Student: The target is an XRE family transcriptional regulator from Corynebacterium, possibly just one domain: MMDTISAPRFRVRPGVLDHIMRTRRLQTEEQLAAALGTNVDRLGDMRAGAPVTARMALHIATLQGDGDFIAGYCEPIAA

The starting binder is an antibody Fv: VH: DVQLQESGPSLVKPSQTLSLTCSVTGDSIDNNFWSWIRKFPGNRLEYMGYVFLGDIKKYNPSLKSRISITRDTSKNQYYLDLNSVTTEDTATYYCANTNGDYWGQGTLVTVSA VL: DIVLTQSPATLSVTPGNSVSLSCRASQSVSSSLHWYQQKSHESPRLLIKYASTLQSGIPSRFRGRGRGTRFRLSINSVETEDFGMYFCQQFLRSPPTFGGGTKLEIK

The predicted pose of the binder on its target:
Amino acid sequence: MMDTISAPRFRVRPGVLDHIMRTRRLQTEEQLAAALGTNVDRLGDMRAGAPVTARMALHIATLQGDGDFIAGYCEPIAA
Amino acid sequence: DVQLQESGPSLVKPSQTLSLTCSVTGDSIDNNFWSWIRKFPGNRLEYMGYVFLGDIKKYNPSLKSRISITRDTSKNQYYLDLNSVTTEDTATYYCANTNGDYWGQGTLVTVSA
Amino acid sequence: DIVLTQSPATLSVTPGNSVSLSCRASQSVSSSLHWYQQKSHESPRLLIKYASTLQSGIPSRFRGRGRGTRFRLSINSVETEDFGMYFCQQFLRSPPTFGGGTKLEIK
């Protein structure tokens, strides 16, 4: 399934990934990537502001125990 | 450029529903998280909640089941409904995007018998 | 809820002097702390996002810093247009919350 052409796209807000590591007690980039269902290279791209899908944005919110507070973790990318 | 404008009644009686509209121009309503914020007498600000794409919503728990935020893409508008108001709901109500870049001018709503 | 405590409540300053406004969070908000200005009869205006990122169109005399629980907004050489209310806001945990504000007024 493609999340790309018409789907909203997001950028992870600054500091969010480090906050997740602290609250989930994850010590390494490998552990964080595993928790997000991705790899370390992709995680690095996300830290640098690369777009993420709505599915990833929801996953981030769910990992923090608040699946309906996506706006606190990600911001939409303007069209 | 994006502009937001609140509209609705300025006076509401206790126990009624406060209903406000935010009209958005210069961008599609589908492109942002759209929120309601209110400012009480005494300069206390409260974040009420937001909507994105109609079914992605988050409300302040202090408002519980009293609040509903909805949108109408065809009109490029989103709405606030606040049920069972009391005089403690008297405030200036703002619509804004969640990033805080765009705000309406605010509308004072007084809840009074 | 995360409580944001702003101090001082009122700050009187002569134009040309510099000031620093404080915002303290009851628990860490990482860098998800934003600063707004609100003048009488106007809507809030975003000045700083993520503790230190100056927004487009905001004069460079505004500077934000901080992380975790303690944040400051500095205004170098206050101008007459800077008088008004200043609010900090956290957007890390639901519900988002605002500080009680600092009123910047002419001395």

Where does it sit?

Tutor: Across helical residues H19, R22, T23 and I70 to Y73, strand residues F10 and C74 to P76, and loops including P8, R13, D66, D68 and F69. Target residues have no prefix; H: and L: mark the antibody's heavy and light chains, each numbered sequentially. All structures and changes in binding here are computed, not measured.

Student: The first trial is H:F33M + H:Y50L + L:F91Y. In CDR-H1, H:F33 packs against F10, I70, A71 and P76. In CDR-H2, H:Y50 hydrogen-bonds to the backbone of D68, I70 and A71. In CDR-L3, L:F91 touches F69, A71 and G72.

Tutor: Predicted affinity falls, and no reliable pose emerges. All three surround A71, but their effects cannot be separated. The starting design remains the reference.

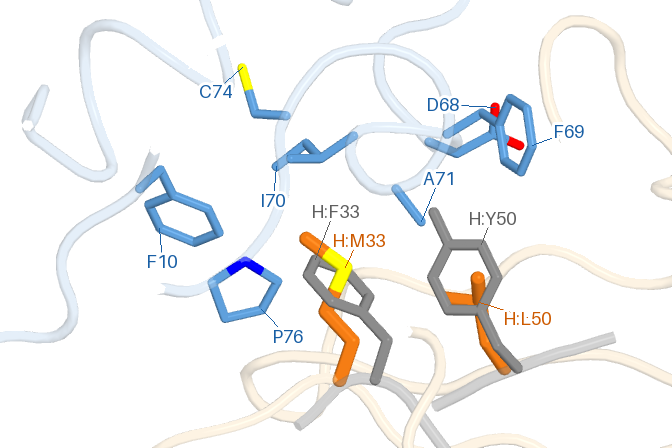
H:F33M and H:Y50L near F10, F69 and A71, with old side chains gray, new ones orange and target residues blue. Each close-up shows one of several predicted models, with close polar atoms joined by dashes; some don't hold up in repeat predictions, and the text doesn't count them.

Student: What about H:F33S + H:Y50T + H:N99Y? H:N99, in CDR-H3, hydrogen-bonds to R13.

Tutor: Again predicted affinity falls, with placement uncertain. Swapping two rings for small polar groups probably sacrifices packing.

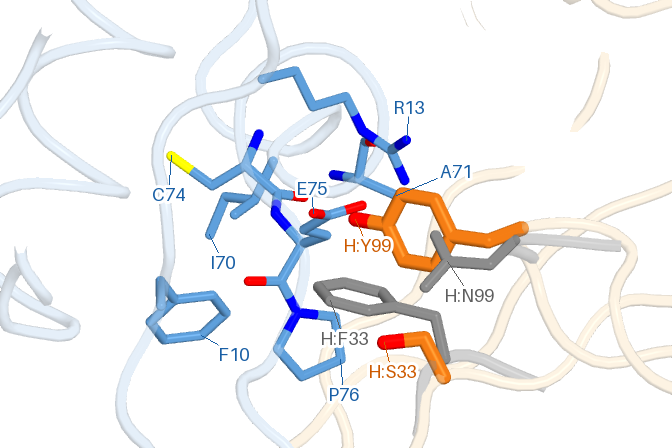
H:N99Y and H:F33S near R13 and F10, overlaid on the reference pose.

Student: And H:Y50M + L:S31P + L:L92V? L:S31 grazes P14 and G15; L:L92 rests against H19.

Tutor: Predicted affinity holds about level, so the reference stays. Methionine keeps the F69 contact without the backbone hydrogen bonds, proline packs against P14 and G15, and valine only brushes F69. New packing may offset the losses.

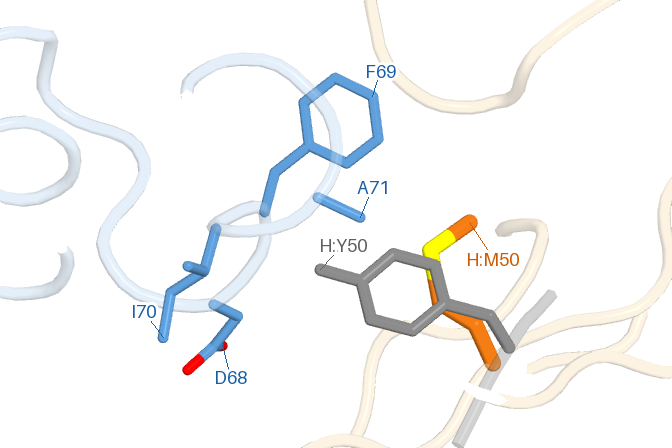
H:Y50M beside D68, F69, I70 and A71.

Student: Next, H:Y50L + H:F52W + L:P96F. H:F52 covers P8 and F10, and L:P96 meets F69.

Tutor: Predicted affinity falls. The larger rings might crowd the site, but the pose is too uncertain to tell.

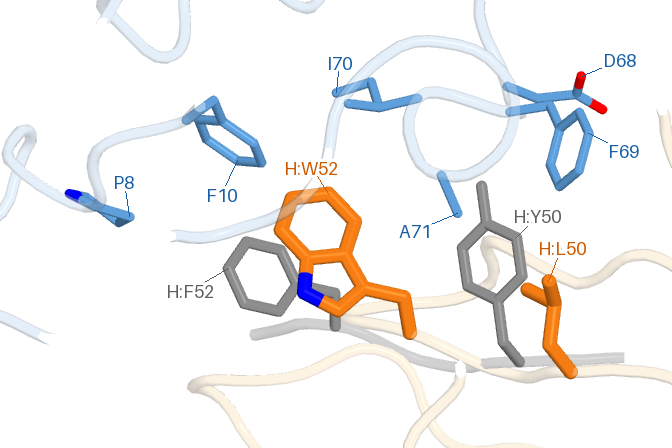
H:Y50L and H:F52W near P8, F10 and F69.

Student: H:F33V alone, replacing the ring between F10 and P76?

Tutor: That suffices for predicted affinity to fall, leaving no dependable pose. Valine is hydrophobic but presumably too short to span this patch.

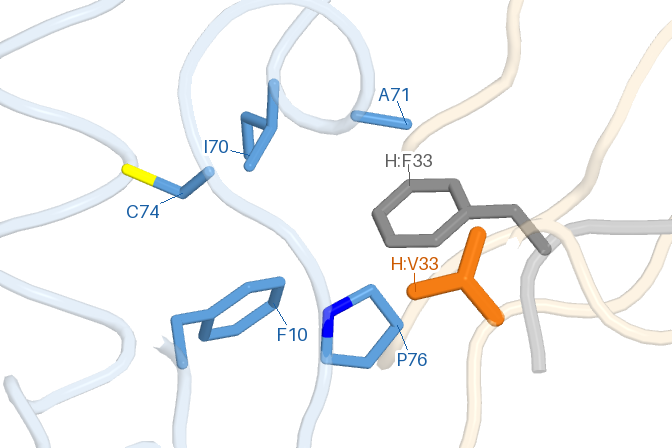
H:F33V near F10, I70, A71 and P76.

Student: Now L:R93W + L:P96L, both in CDR-L3. The arginine skims H19 and F69; the proline lies against F69.

Tutor: Predicted affinity rises, and this becomes the reference. Tryptophan packs against H19 while leucine retains F69, though H:K58 loses its salt bridge to D68. The broad ring plausibly helps, but neither substitution is tested alone.

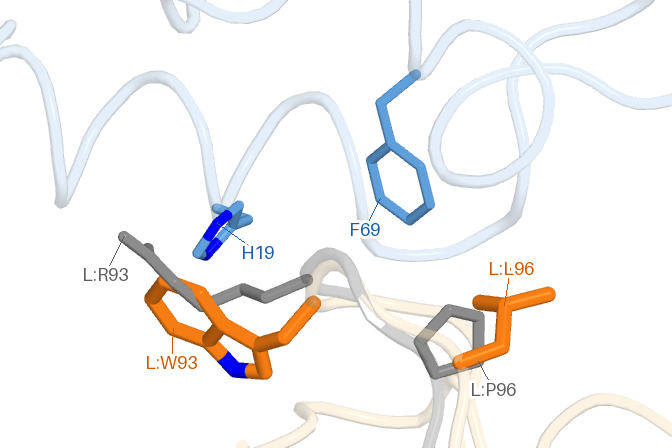
L:R93W and L:P96L beside H19 and F69.

Student: H:N31R + L:L92Y? H:N31 has only a glancing contact with P76, while L:L92 touches H19.

Tutor: Predicted affinity falls sharply. Both side chains grow, but without a trustworthy pose the cause stays open.

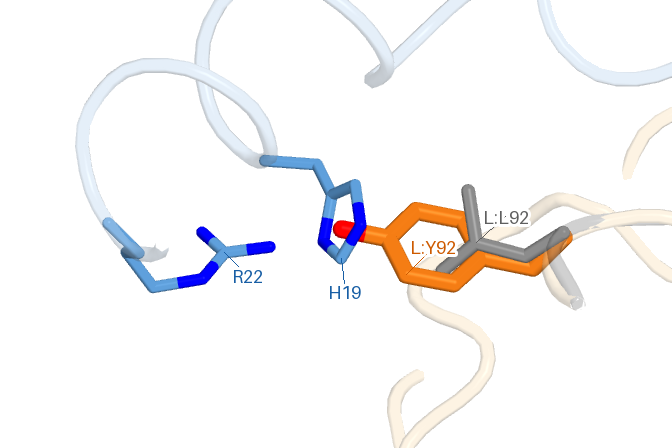
L:L92Y near H19 and R22, overlaid on the reference pose.

Student: Take H:N32P + H:I56Y + H:K58R. H:N32 grazes P76, H:I56 contacts D68 and I70, and H:K58 forms a salt bridge with D66.

Tutor: The fall in predicted affinity is large, and the pose unresolved. Arginine preserves the charge, but proline could distort CDR-H1, or tyrosine prove too bulky.

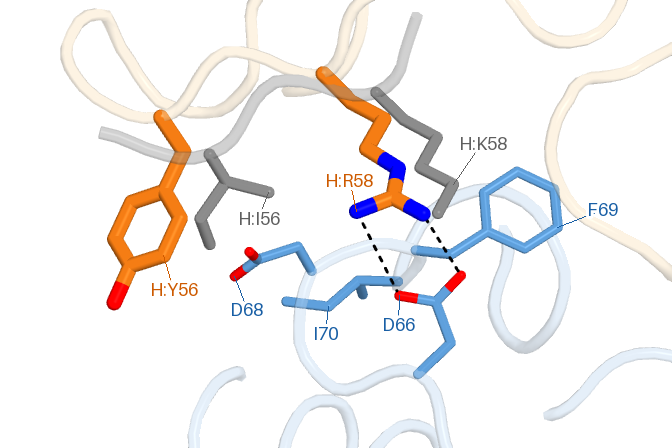
H:K58R and H:I56Y near D66, D68 and I70.

Student: What of H:N31V + H:N32Q + L:L96Y, changing both asparagines beside P76 and the leucine on F69?

Tutor: Predicted affinity falls steeply, with no convincing placement. As with phenylalanine earlier, a ring at L:96 may not fit, though the other substitutions confound this.

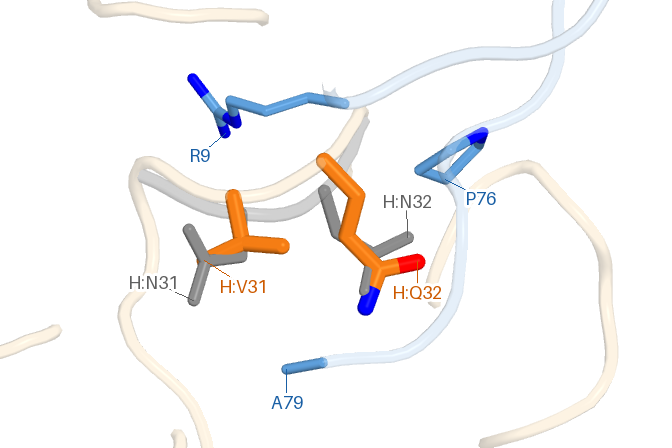
H:N31V and H:N32Q near R9, P76 and A79, overlaid on the reference pose.

Student: H:L53D + L:L96Q? H:L53 has no lasting target contact, whereas L:L96 has F69.

Tutor: Predicted affinity falls a long way, and the pose is doubtful. Polar glutamine may be a poor partner for F69's ring.

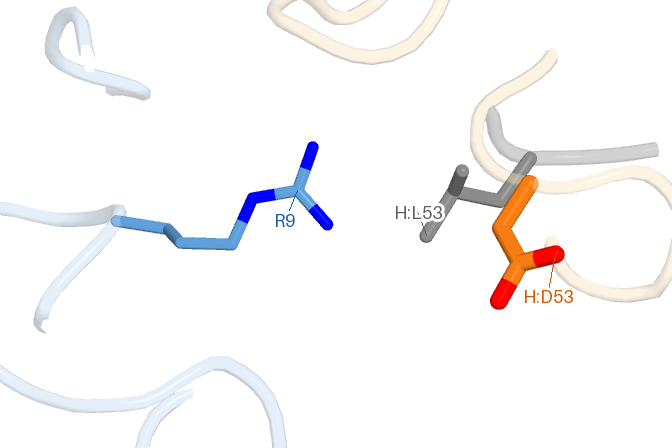
H:L53D near R9.

Student: Then H:I56W + H:N99V + L:H34E. H:I56 meets D68 and I70, H:N99 now hydrogen-bonds to R13 and E75, and L:H34 brushes R13.

Tutor: Here predicted affinity falls heavily, without a credible pose. Valine's side chain cannot make those hydrogen bonds, which is one possible cause.

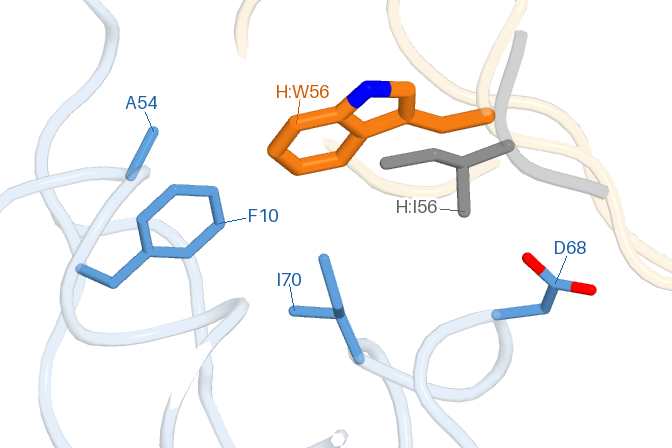
H:I56W near F10, A54, D68 and I70.

Student: How about H:N99D + L:Y50V? Like H:N99, L:Y50 in CDR-L2 hydrogen-bonds to R13 and E75; it also packs against them and P14.

Tutor: Predicted affinity falls. Aspartate forms a salt bridge with R13 but sits near the negative E75, and valine loses steady contact. This mixed-charge pair may prefer neutral hydrogen-bonding partners.

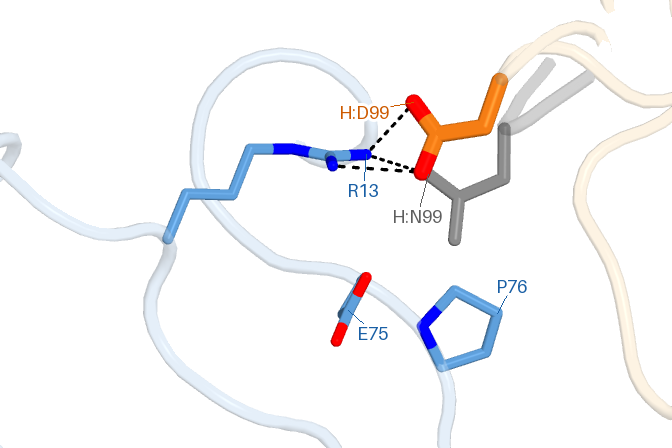
H:N99D beside R13, E75 and P76.

Student: And L:S30D, in CDR-L1, where serine hardly reaches G15?

Tutor: Predicted affinity rises, giving a new reference. Aspartate makes a salt bridge with R22, the likely source of the gain, even though L:R67 now lies near that same positive charge.

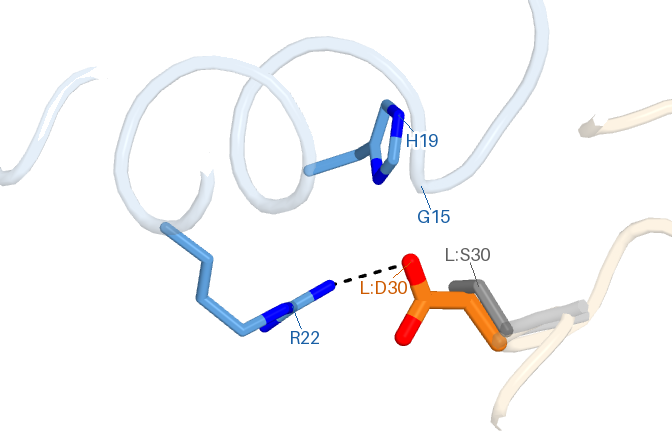
L:S30D near G15, H19 and R22.

Student: H:F33L + L:Y50K, replacing the rings against F10 and R13?

Tutor: A large fall in predicted affinity follows, with no clear pose. Leucine lacks phenylalanine's flat face, and lysine may repel R13; either could matter.

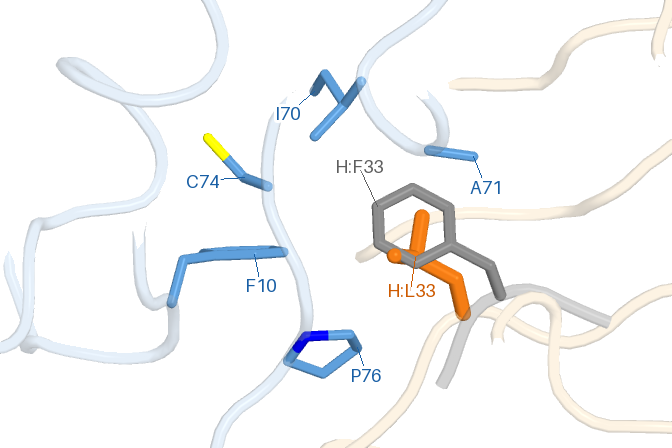
H:F33L near F10, I70, A71 and P76.

Student: L:Y50F removes only the hydroxyl from the tyrosine bonded to R13 and E75. What happens?

Tutor: Predicted affinity falls. The ring still packs against R13 and P14, but both hydrogen bonds vanish, suggesting that the hydroxyl itself contributes.

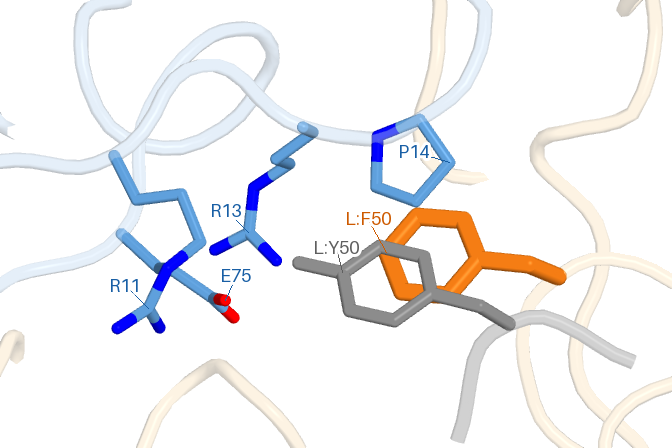
L:Y50F beside R13, P14 and E75.

Student: Consider H:G54F + H:K58F + L:L96P. H:G54 makes no steady contact, H:K58 pairs with D66 and touches D68, and L:L96 meets F69.

Tutor: Predicted affinity rises, and all three enter the reference. H:F54 reaches I5, A7 and P8, H:F58 packs against D68 and F69, and the restored proline keeps F69. Broader packing apparently outweighs the lost salt bridge, though credit cannot be divided.

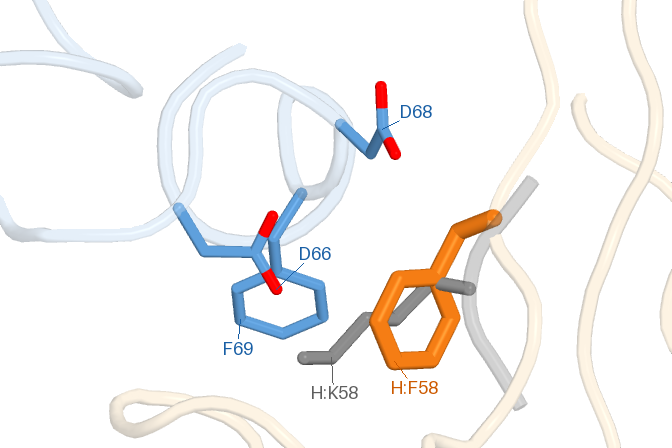
H:K58F beside D66, D68 and F69.

Student: H:Y50S + H:F58L? The tyrosine bonds to the backbone around I70, and both rings touch F69.

Tutor: Predicted affinity falls sharply. Leucine keeps D68 and F69, but serine loses contact, the pose shifts, and H:F52 leaves P8, F10 and P76. Serine is probably too short to hold the arrangement that tyrosine supports.

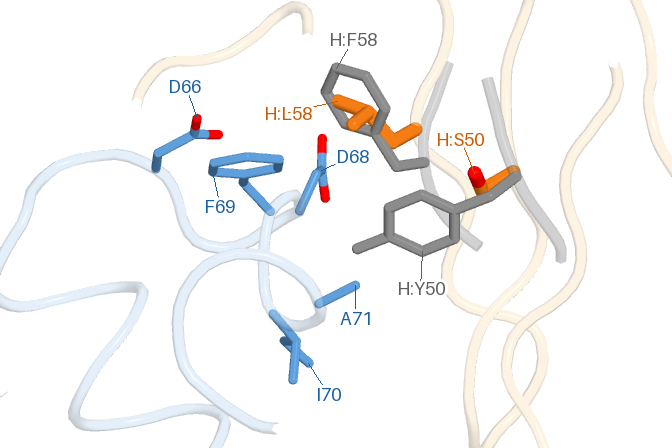
H:Y50S and H:F58L near D68, F69, I70 and A71.

Student: Which design comes out best?

Tutor: The one carrying H:G54F + H:K58F + L:S30D + L:R93W. Its predicted affinity is far above the start's, and its modelled interface is moderately confident.

Its sequence is: VH: DVQLQESGPSLVKPSQTLSLTCSVTGDSIDNNFWSWIRKFPGNRLEYMGYVFLFDIKFYNPSLKSRISITRDTSKNQYYLDLNSVTTEDTATYYCANTNGDYWGQGTLVTVSA VL: DIVLTQSPATLSVTPGNSVSLSCRASQSVDSSLHWYQQKSHESPRLLIKYASTLQSGIPSRFRGRGRGTRFRLSINSVETEDFGMYFCQQFLWSPPTFGGGTKLEIK

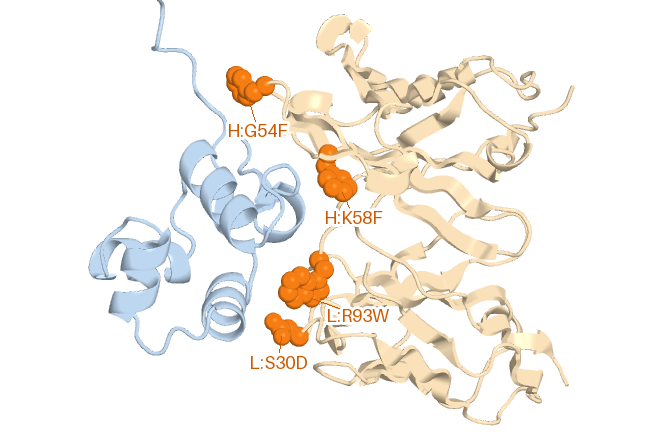
The final complex, with target pale blue, binder pale orange and side chains that differ from the start as orange spheres.

Student: So what does this target want?

Tutor: The predictions favor aromatic cover over its nonpolar surface: H:F33 and H:F52 on F10 and P76, H:F54 on I5, A7 and P8, H:F58 and L:F91 on F69, and L:W93 on H19 and T23. Proline or leucine serves at L:96.

They also favor well-placed polar groups: aspartate at L:30 for R22, tyrosine at L:50 for R13 and E75, and neutral H:N99 for R13. Tyrosine at H:50 combines packing with backbone hydrogen bonds, although methionine is tolerated in one combination.

Avoid shrinking H:F33 or removing the L:Y50 hydroxyl. Small polar residues at H:50, rings or glutamine at L:96, bulky residues at H:56 and changes to H:N31 or H:N32 also look unfavorable, but that evidence comes only from combined substitutions.